Client: My target is a thioredoxin family protein from Priestia megaterium: MINITVFTQNNCRNCAPVKLYLNDITPTLENVEFKYVNLDEVLPEVKESYKAKHRLMAAPTILFFRNEHEMARTSGITAIDDFLDCLEYARNAK

My starting antibody Fv is: VH: QVQLVQSGAELKKPGASVKLSCKASGYTFTDYDISWVKQATGQGLEWIGEIDPKDGDTYYNEKFKGRATLTADKSTSTAYMELRSLRSEDSAVYFCARTVGSGAMDIWGTGTTVTVSS VL: DIQMTQSPSSLSASVGDRVTITCKASDHVGMHLAWYQQKPGQAPRLLISGVKKLQTGVPSRFSGSGTGKDYTLTISSLQPEDFATYYCQQSTSGLTTFGGGTKVEIK

Co-folded model of the target and the binder:
């Protein structure tokens, strides 16, 4: 089981293409669970906690977890390009 | 052509501050983070921190937190690093680098030499 | 904080040799492992990102591999222009750490 958390924010030009891409491929993915978090739709304290805990920088940021360990991430303009490679790594890495 | 042009060499005394610049061209400045990396003479690479030019969010290596300040000016496509309370061990070449989503630094500036001497 | 132990710190090799450089992480690094080449007086050059993704313009004699904590850079047939210092880099959870470097010298 790979847990995928997608962090977005408002006024994020790279976020919409990522959401569209993920909606298209999600039906084809096995043993994955998605969580979507818009950082501008949570309380400011929660946003800062997420940023501190995960060191979130560019938006969007996609984190790939296996057994609660972060295995891979991709963000910003390259998020889509690296998504499948990150997923493959998260599945197969020891 | 994508490039990062860094400001010229600096000579400083202990206790002073320095502010280095890194001007980006050939790409959309706000689409990539900028990292800063220190290399003392004959030494390895040490990451200082990273800034997202879109909103000014920053992350720092704990070693430099409190002394380094990263800023960015979207209107001039320029990133800045200020280092305060300079010591002799701060003498180094300082690079800026464009950082992609994987954390890799695909485009580097030419470096700025900072010399701290009494 | 994840520490990267790069080995060897230096090596001597001849043109045509196969060279292997390793980085061992103190904890799981994941996919965010990159390799750089640096020649004296120059900025580092990105060779490989994402463990094994060769950058544009980098010769195919360079390859990367590894998972978990153990990663390698391989030069299949060393060329004269490959004498340089090589660094690994991890950026798991947005925190970046470089290895100590490996200087590759002519034998």

How does it sit?

Consultant: Every structure and outcome here is computed, not measured. Numbering is sequential along each chain. VH D31 and D57 form salt bridges with target R13 and K51, VH Y59 lies against R55 and L56, and the VH G101 backbone hydrogen-bonds to S75 and T78. VL M31 rests on the target helix bearing D85, C86 and Y89, VL H32 meets the strand at A72 and R73, and VL K53 pairs with D82.

Client: Does binding rise after VH D52->M with VL H28->Q?

Consultant: No, it is predicted to stay about flat. In CDR-H2, methionine packs against target M57 and A58, which aspartate only grazes, and VH K54 and D55 gain hydrogen bonds to N11 and Q9. But VL Q28 gives up a faint touch on K94, and VL T67 and G68 leave Y89. Gains and losses may cancel. The start remains the incumbent.

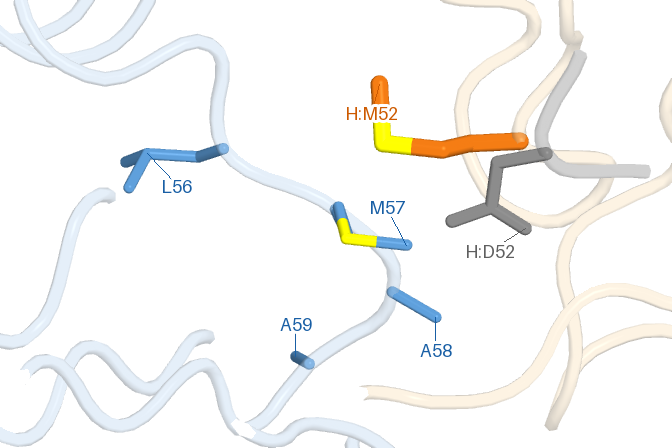
VH D52->M beside target M57 and A58, with the old side chain gray, the new one orange and the target blue. These views use one predicted model apiece and draw its polar contacts as dashes; the description keeps to bonds found in a majority of the models.

Client: Does the mutant with VH D31->S and VH G101->S lose or gain affinity?

Consultant: It loses predicted affinity, and no reliable pose emerges. Serine cannot keep D31's salt bridge to target R13, and a side chain at 101 may crowd the CDR-H3 backbone's approach to S75 and T78. Either edit could be responsible.

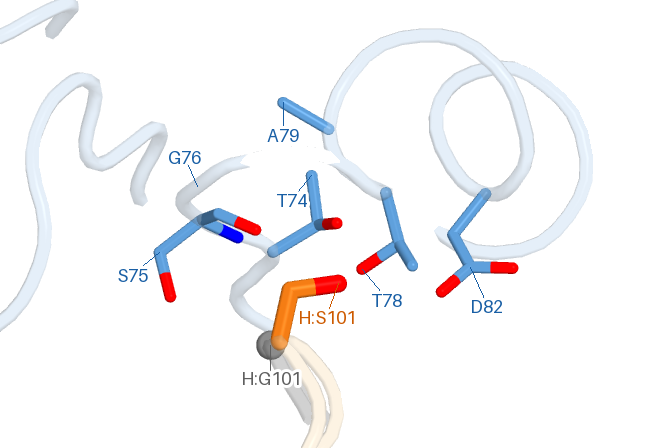
VH G101->S overlaid on the incumbent's pose, near target S75 and T78.

Client: Does VL K53->H make it a weaker binder?

Consultant: Yes, weaker in the model, with an uncertain pose. Histidine is shorter and mostly neutral, so it probably cannot replace the CDR-L2 lysine's salt bridge to target D82.

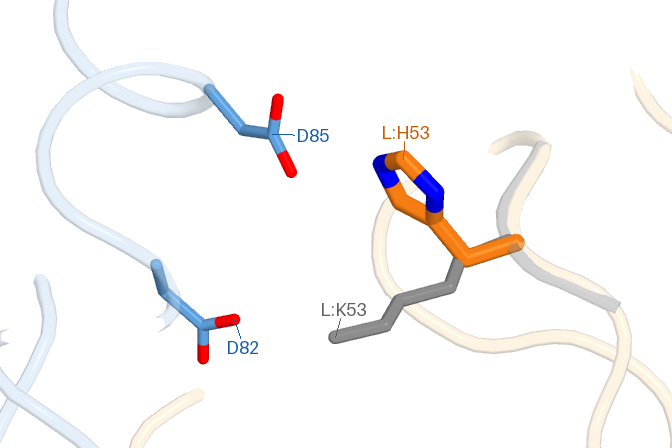
VL K53->H overlaid on the incumbent's pose, near target D82 and D85.

Client: Is binding higher after VL G30->I?

Consultant: No, it is predicted to fall, and the placement is again unreliable. This CDR-L1 glycine hydrogen-bonds to target Y89 through its backbone. A branched side chain may not fit, or may distort the loop.

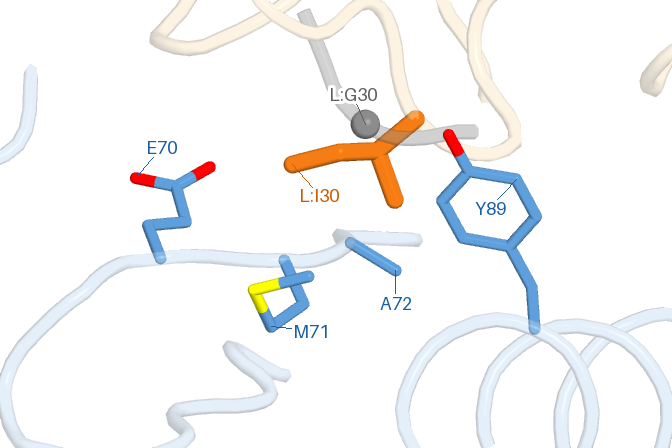
VL G30->I near target M71, A72 and Y89.

Client: Is affinity lost or gained with VH D52->Y and VL M31->F?

Consultant: Gained, by prediction. VH Y52 packs against target M57 and A58. VL F31 keeps methionine's contacts with D85, C86 and Y89, reaches A72, and adds a backbone hydrogen bond to M71. VH K54, D55 and V100 pick up N11, Q9 and T78, while VH G101 loses S75 and VL T67 loses Y89. Both rings plausibly cover nonpolar surface, though this mutant cannot separate their effects. It becomes the incumbent.

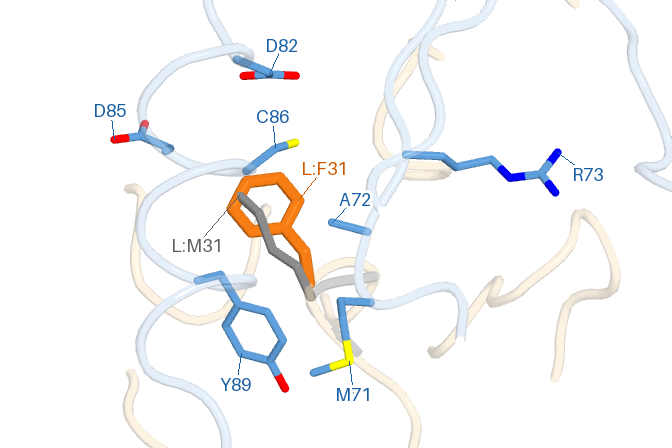
VL M31->F among target M71, A72, D85, C86 and Y89.

Client: Does VH D33->R weaken it?

Consultant: No, computed binding is essentially unchanged. Either residue at this CDR-H1 position packs against target M57, so charge seems to matter little. VL K53 gains a hydrogen bond to the D81 backbone, and VH Y32 slips off I77. The incumbent keeps D33.

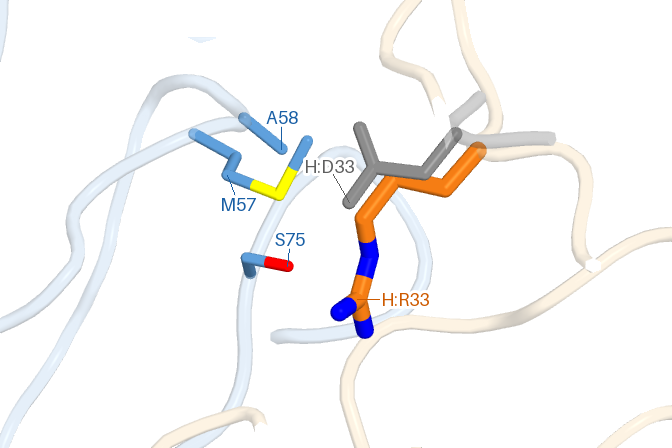
VH D33->R near target M57, A58 and S75.

Client: Does binding improve after VH S102->Y?

Consultant: No, it is predicted to fall sharply, with no dependable pose. This CDR-H3 serine only brushes target D82, but a light contact need not mean spare room. Tyrosine is probably too bulky here.

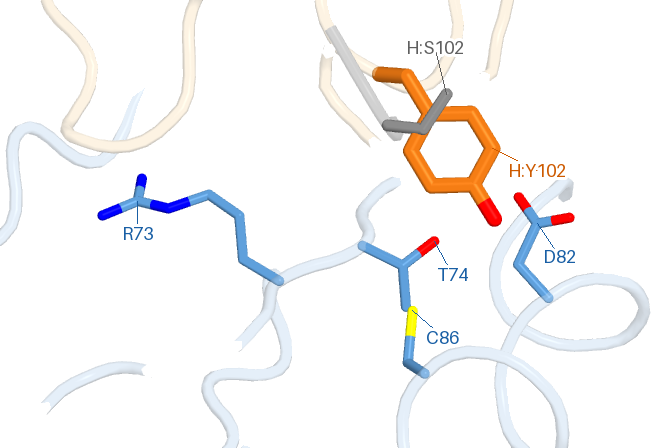
VH S102->Y near target R73, T74, D82 and C86.

Client: Which way does affinity move with VL F31->D?

Consultant: Far down in the prediction, and the pose is unresolved. Aspartate removes the ring lying on target A72, C86 and Y89 and would put a negative charge near D82 and D85. Lost packing and repulsion are both likely causes.

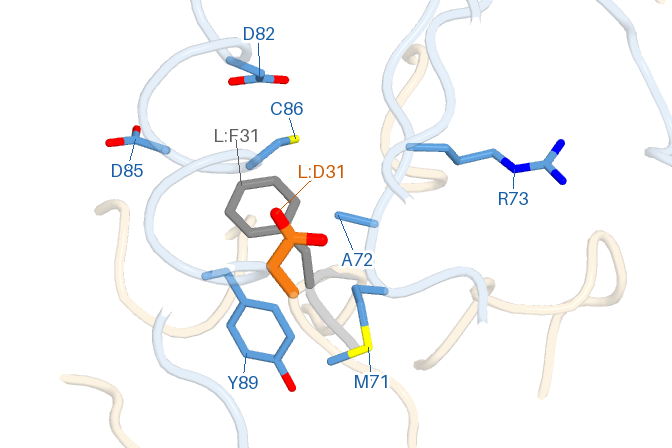
VL F31->D overlaid on the incumbent's pose, among target A72, D82, D85, C86 and Y89.

Client: Is it a weaker binder with VH K54->H?

Consultant: No, a stronger one in the model. This CDR-H2 histidine keeps lysine's hydrogen bond to the target N11 backbone and adds one to Q9. A compact ring that can donate or accept hydrogen bonds seems to suit this polar loop. The edit joins the incumbent.

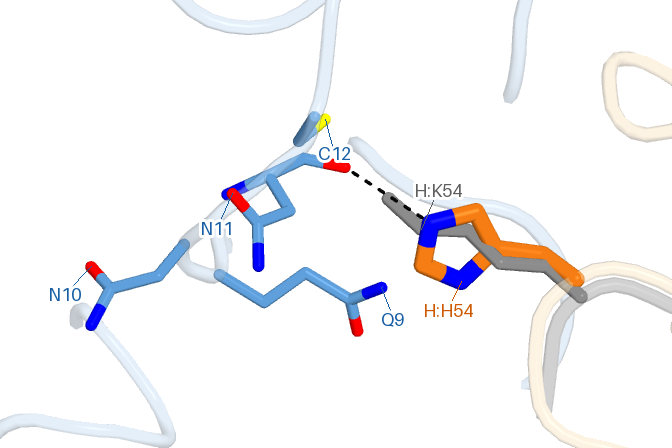
VH K54->H beside target Q9 and N11.

Client: Does binding go up after VH T28->D with VL K53->Y?

Consultant: No, predicted binding drops steeply. In CDR-H1, VH D28 turns a hydrogen bond with target R13 into a salt bridge and packing. VL Y53 abandons the D82 salt bridge to pack against D85 and hydrogen-bond to it. I suspect the lost lysine, since histidine there also fares worse, but the edits are not separated.

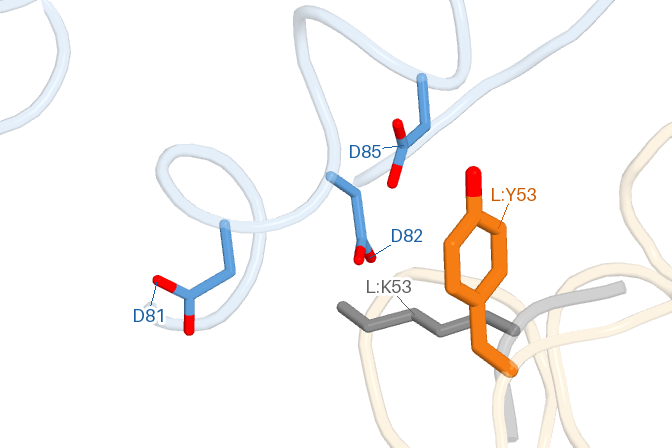
VL K53->Y near target D81, D82 and D85.

Client: Does VH T28->G alone lose or gain affinity?

Consultant: Neither, as modelled. Glycine gives up the hydrogen bond to target R13 and scarcely reaches it, so that bond appears dispensable. The incumbent keeps T28.

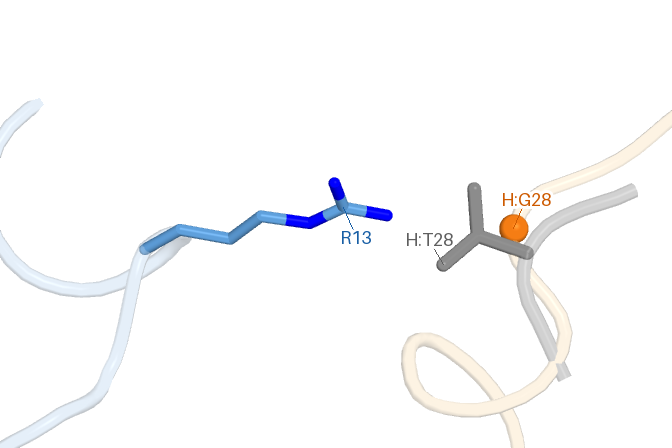
VH T28->G beside target R13.

Client: Does reverting VH Y52->D weaken binding?

Consultant: Yes, the predicted loss is large. Tyrosine packs against target M57 and A58 and, in this incumbent, hydrogen-bonds to the A59 backbone. Aspartate hardly reaches the loop, and a new VH Y32 contact with T78 does not compensate. This isolates the tyrosine's value, though not that of VL F31 over methionine.

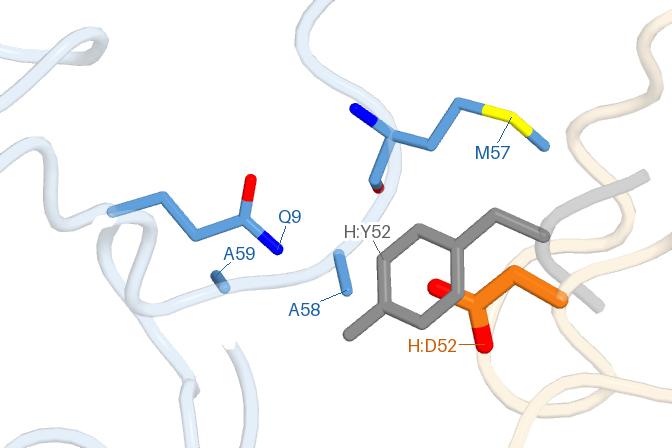
VH Y52->D near target M57, A58 and A59.

Client: Does binding rise after VL H32->N?

Consultant: Yes, it is predicted to rise greatly. This CDR-L1 asparagine keeps the packing and backbone hydrogen bond at target R73 but leaves A72. VH G101 regains S75, VL F31 reaches D82 and VL T67 returns to Y89, while hydrogen bonds from VH D31 to N14 and VH Y52 to A59 disappear. The smaller residue may let its neighbors settle closer, although the contacts do not fully explain so large a gain. This is the new incumbent.

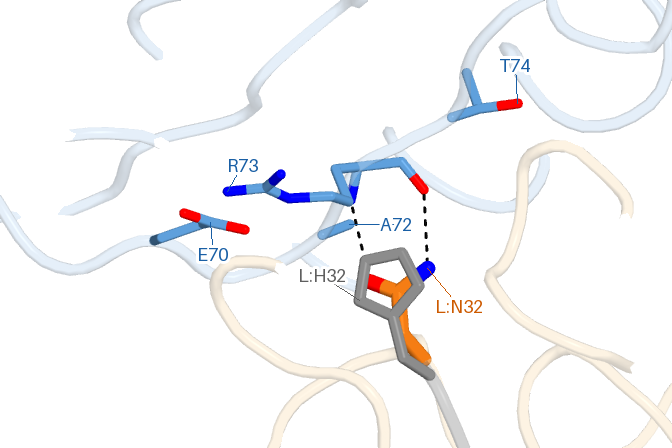
VL H32->N beside target A72 and R73.

Client: Does the VH Y52->S mutant gain or lose affinity?

Consultant: It is expected to lose affinity. Serine only skims target M57 and A58. VH Y32 shifts from I77 to T78, VH D33 leaves M57 and VL F31 leaves D82, though VL K53 gains a salt bridge to D85. Aspartate and serine both falling short suggests this site needs bulk.

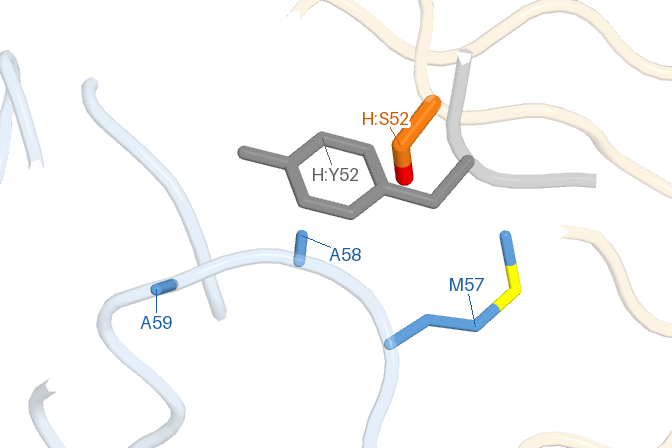
VH Y52->S near target M57, A58 and A59.

Client: Is the binder weaker with VH I51->P and VH Y52->S together?

Consultant: Yes, predicted weaker. Proline loses isoleucine's faint contact with target M57, and serine only grazes that residue. VH D33 leaves M57, H54 loses its N11 hydrogen bond and Y32 again moves to T78, despite hydrogen bonds from VH D31 to N14 and Y59 to L56. Serine alone already does worse, so proline's share is unclear.

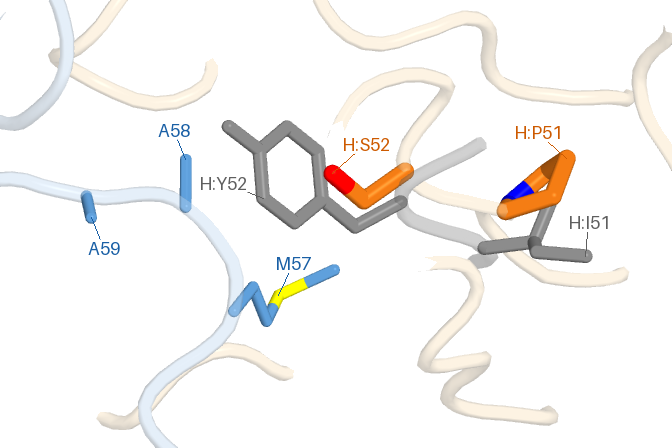
VH I51->P and VH Y52->S near target M57, A58 and A59.

Client: Which design comes out best?

Consultant: The one carrying VH D52->Y, VH K54->H, VL M31->F and VL H32->N. It is predicted to bind far better than the start, with a confidently modelled interface.

Its sequence is: VH: QVQLVQSGAELKKPGASVKLSCKASGYTFTDYDISWVKQATGQGLEWIGEIYPHDGDTYYNEKFKGRATLTADKSTSTAYMELRSLRSEDSAVYFCARTVGSGAMDIWGTGTTVTVSS VL: DIQMTQSPSSLSASVGDRVTITCKASDHVGFNLAWYQQKPGQAPRLLISGVKKLQTGVPSRFSGSGTGKDYTLTISSLQPEDFATYYCQQSTSGLTTFGGGTKVEIK

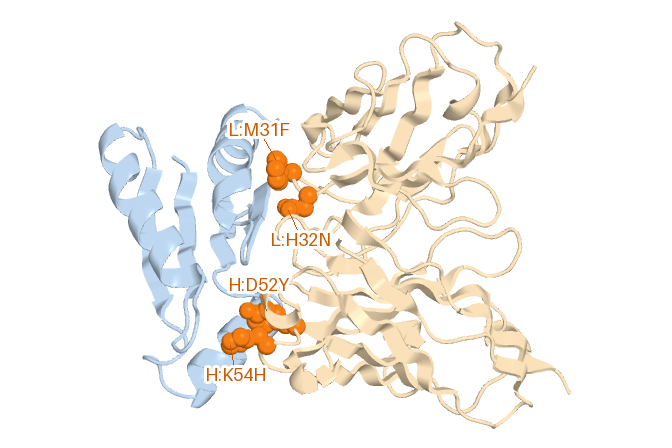
The final complex, with the target pale blue, the binder pale orange and side chains that differ from the start as orange spheres.

Client: What does this target want from a binder?

Consultant: The predictions favor an aromatic at VH 52 over target M57 and A58, and a large nonpolar residue at VL 31 against A72, C86 and Y89. They favor histidine at VH 54 by the Q9 and N11 loop, a small amide at VL 32 for the R73 backbone, and lysine at VL 53 facing D82. VH D31 and D57 keep their salt bridges to R13 and K51, and VH G101 its backbone bonds to S75 and T78, though none is tested alone. VH 28 and 33 each tolerate a very different residue. The predictions argue against bulk at VL 30 or VH 102, an acid at VL 31, a short polar residue at VH 52, and removing the positive charge at VL 53.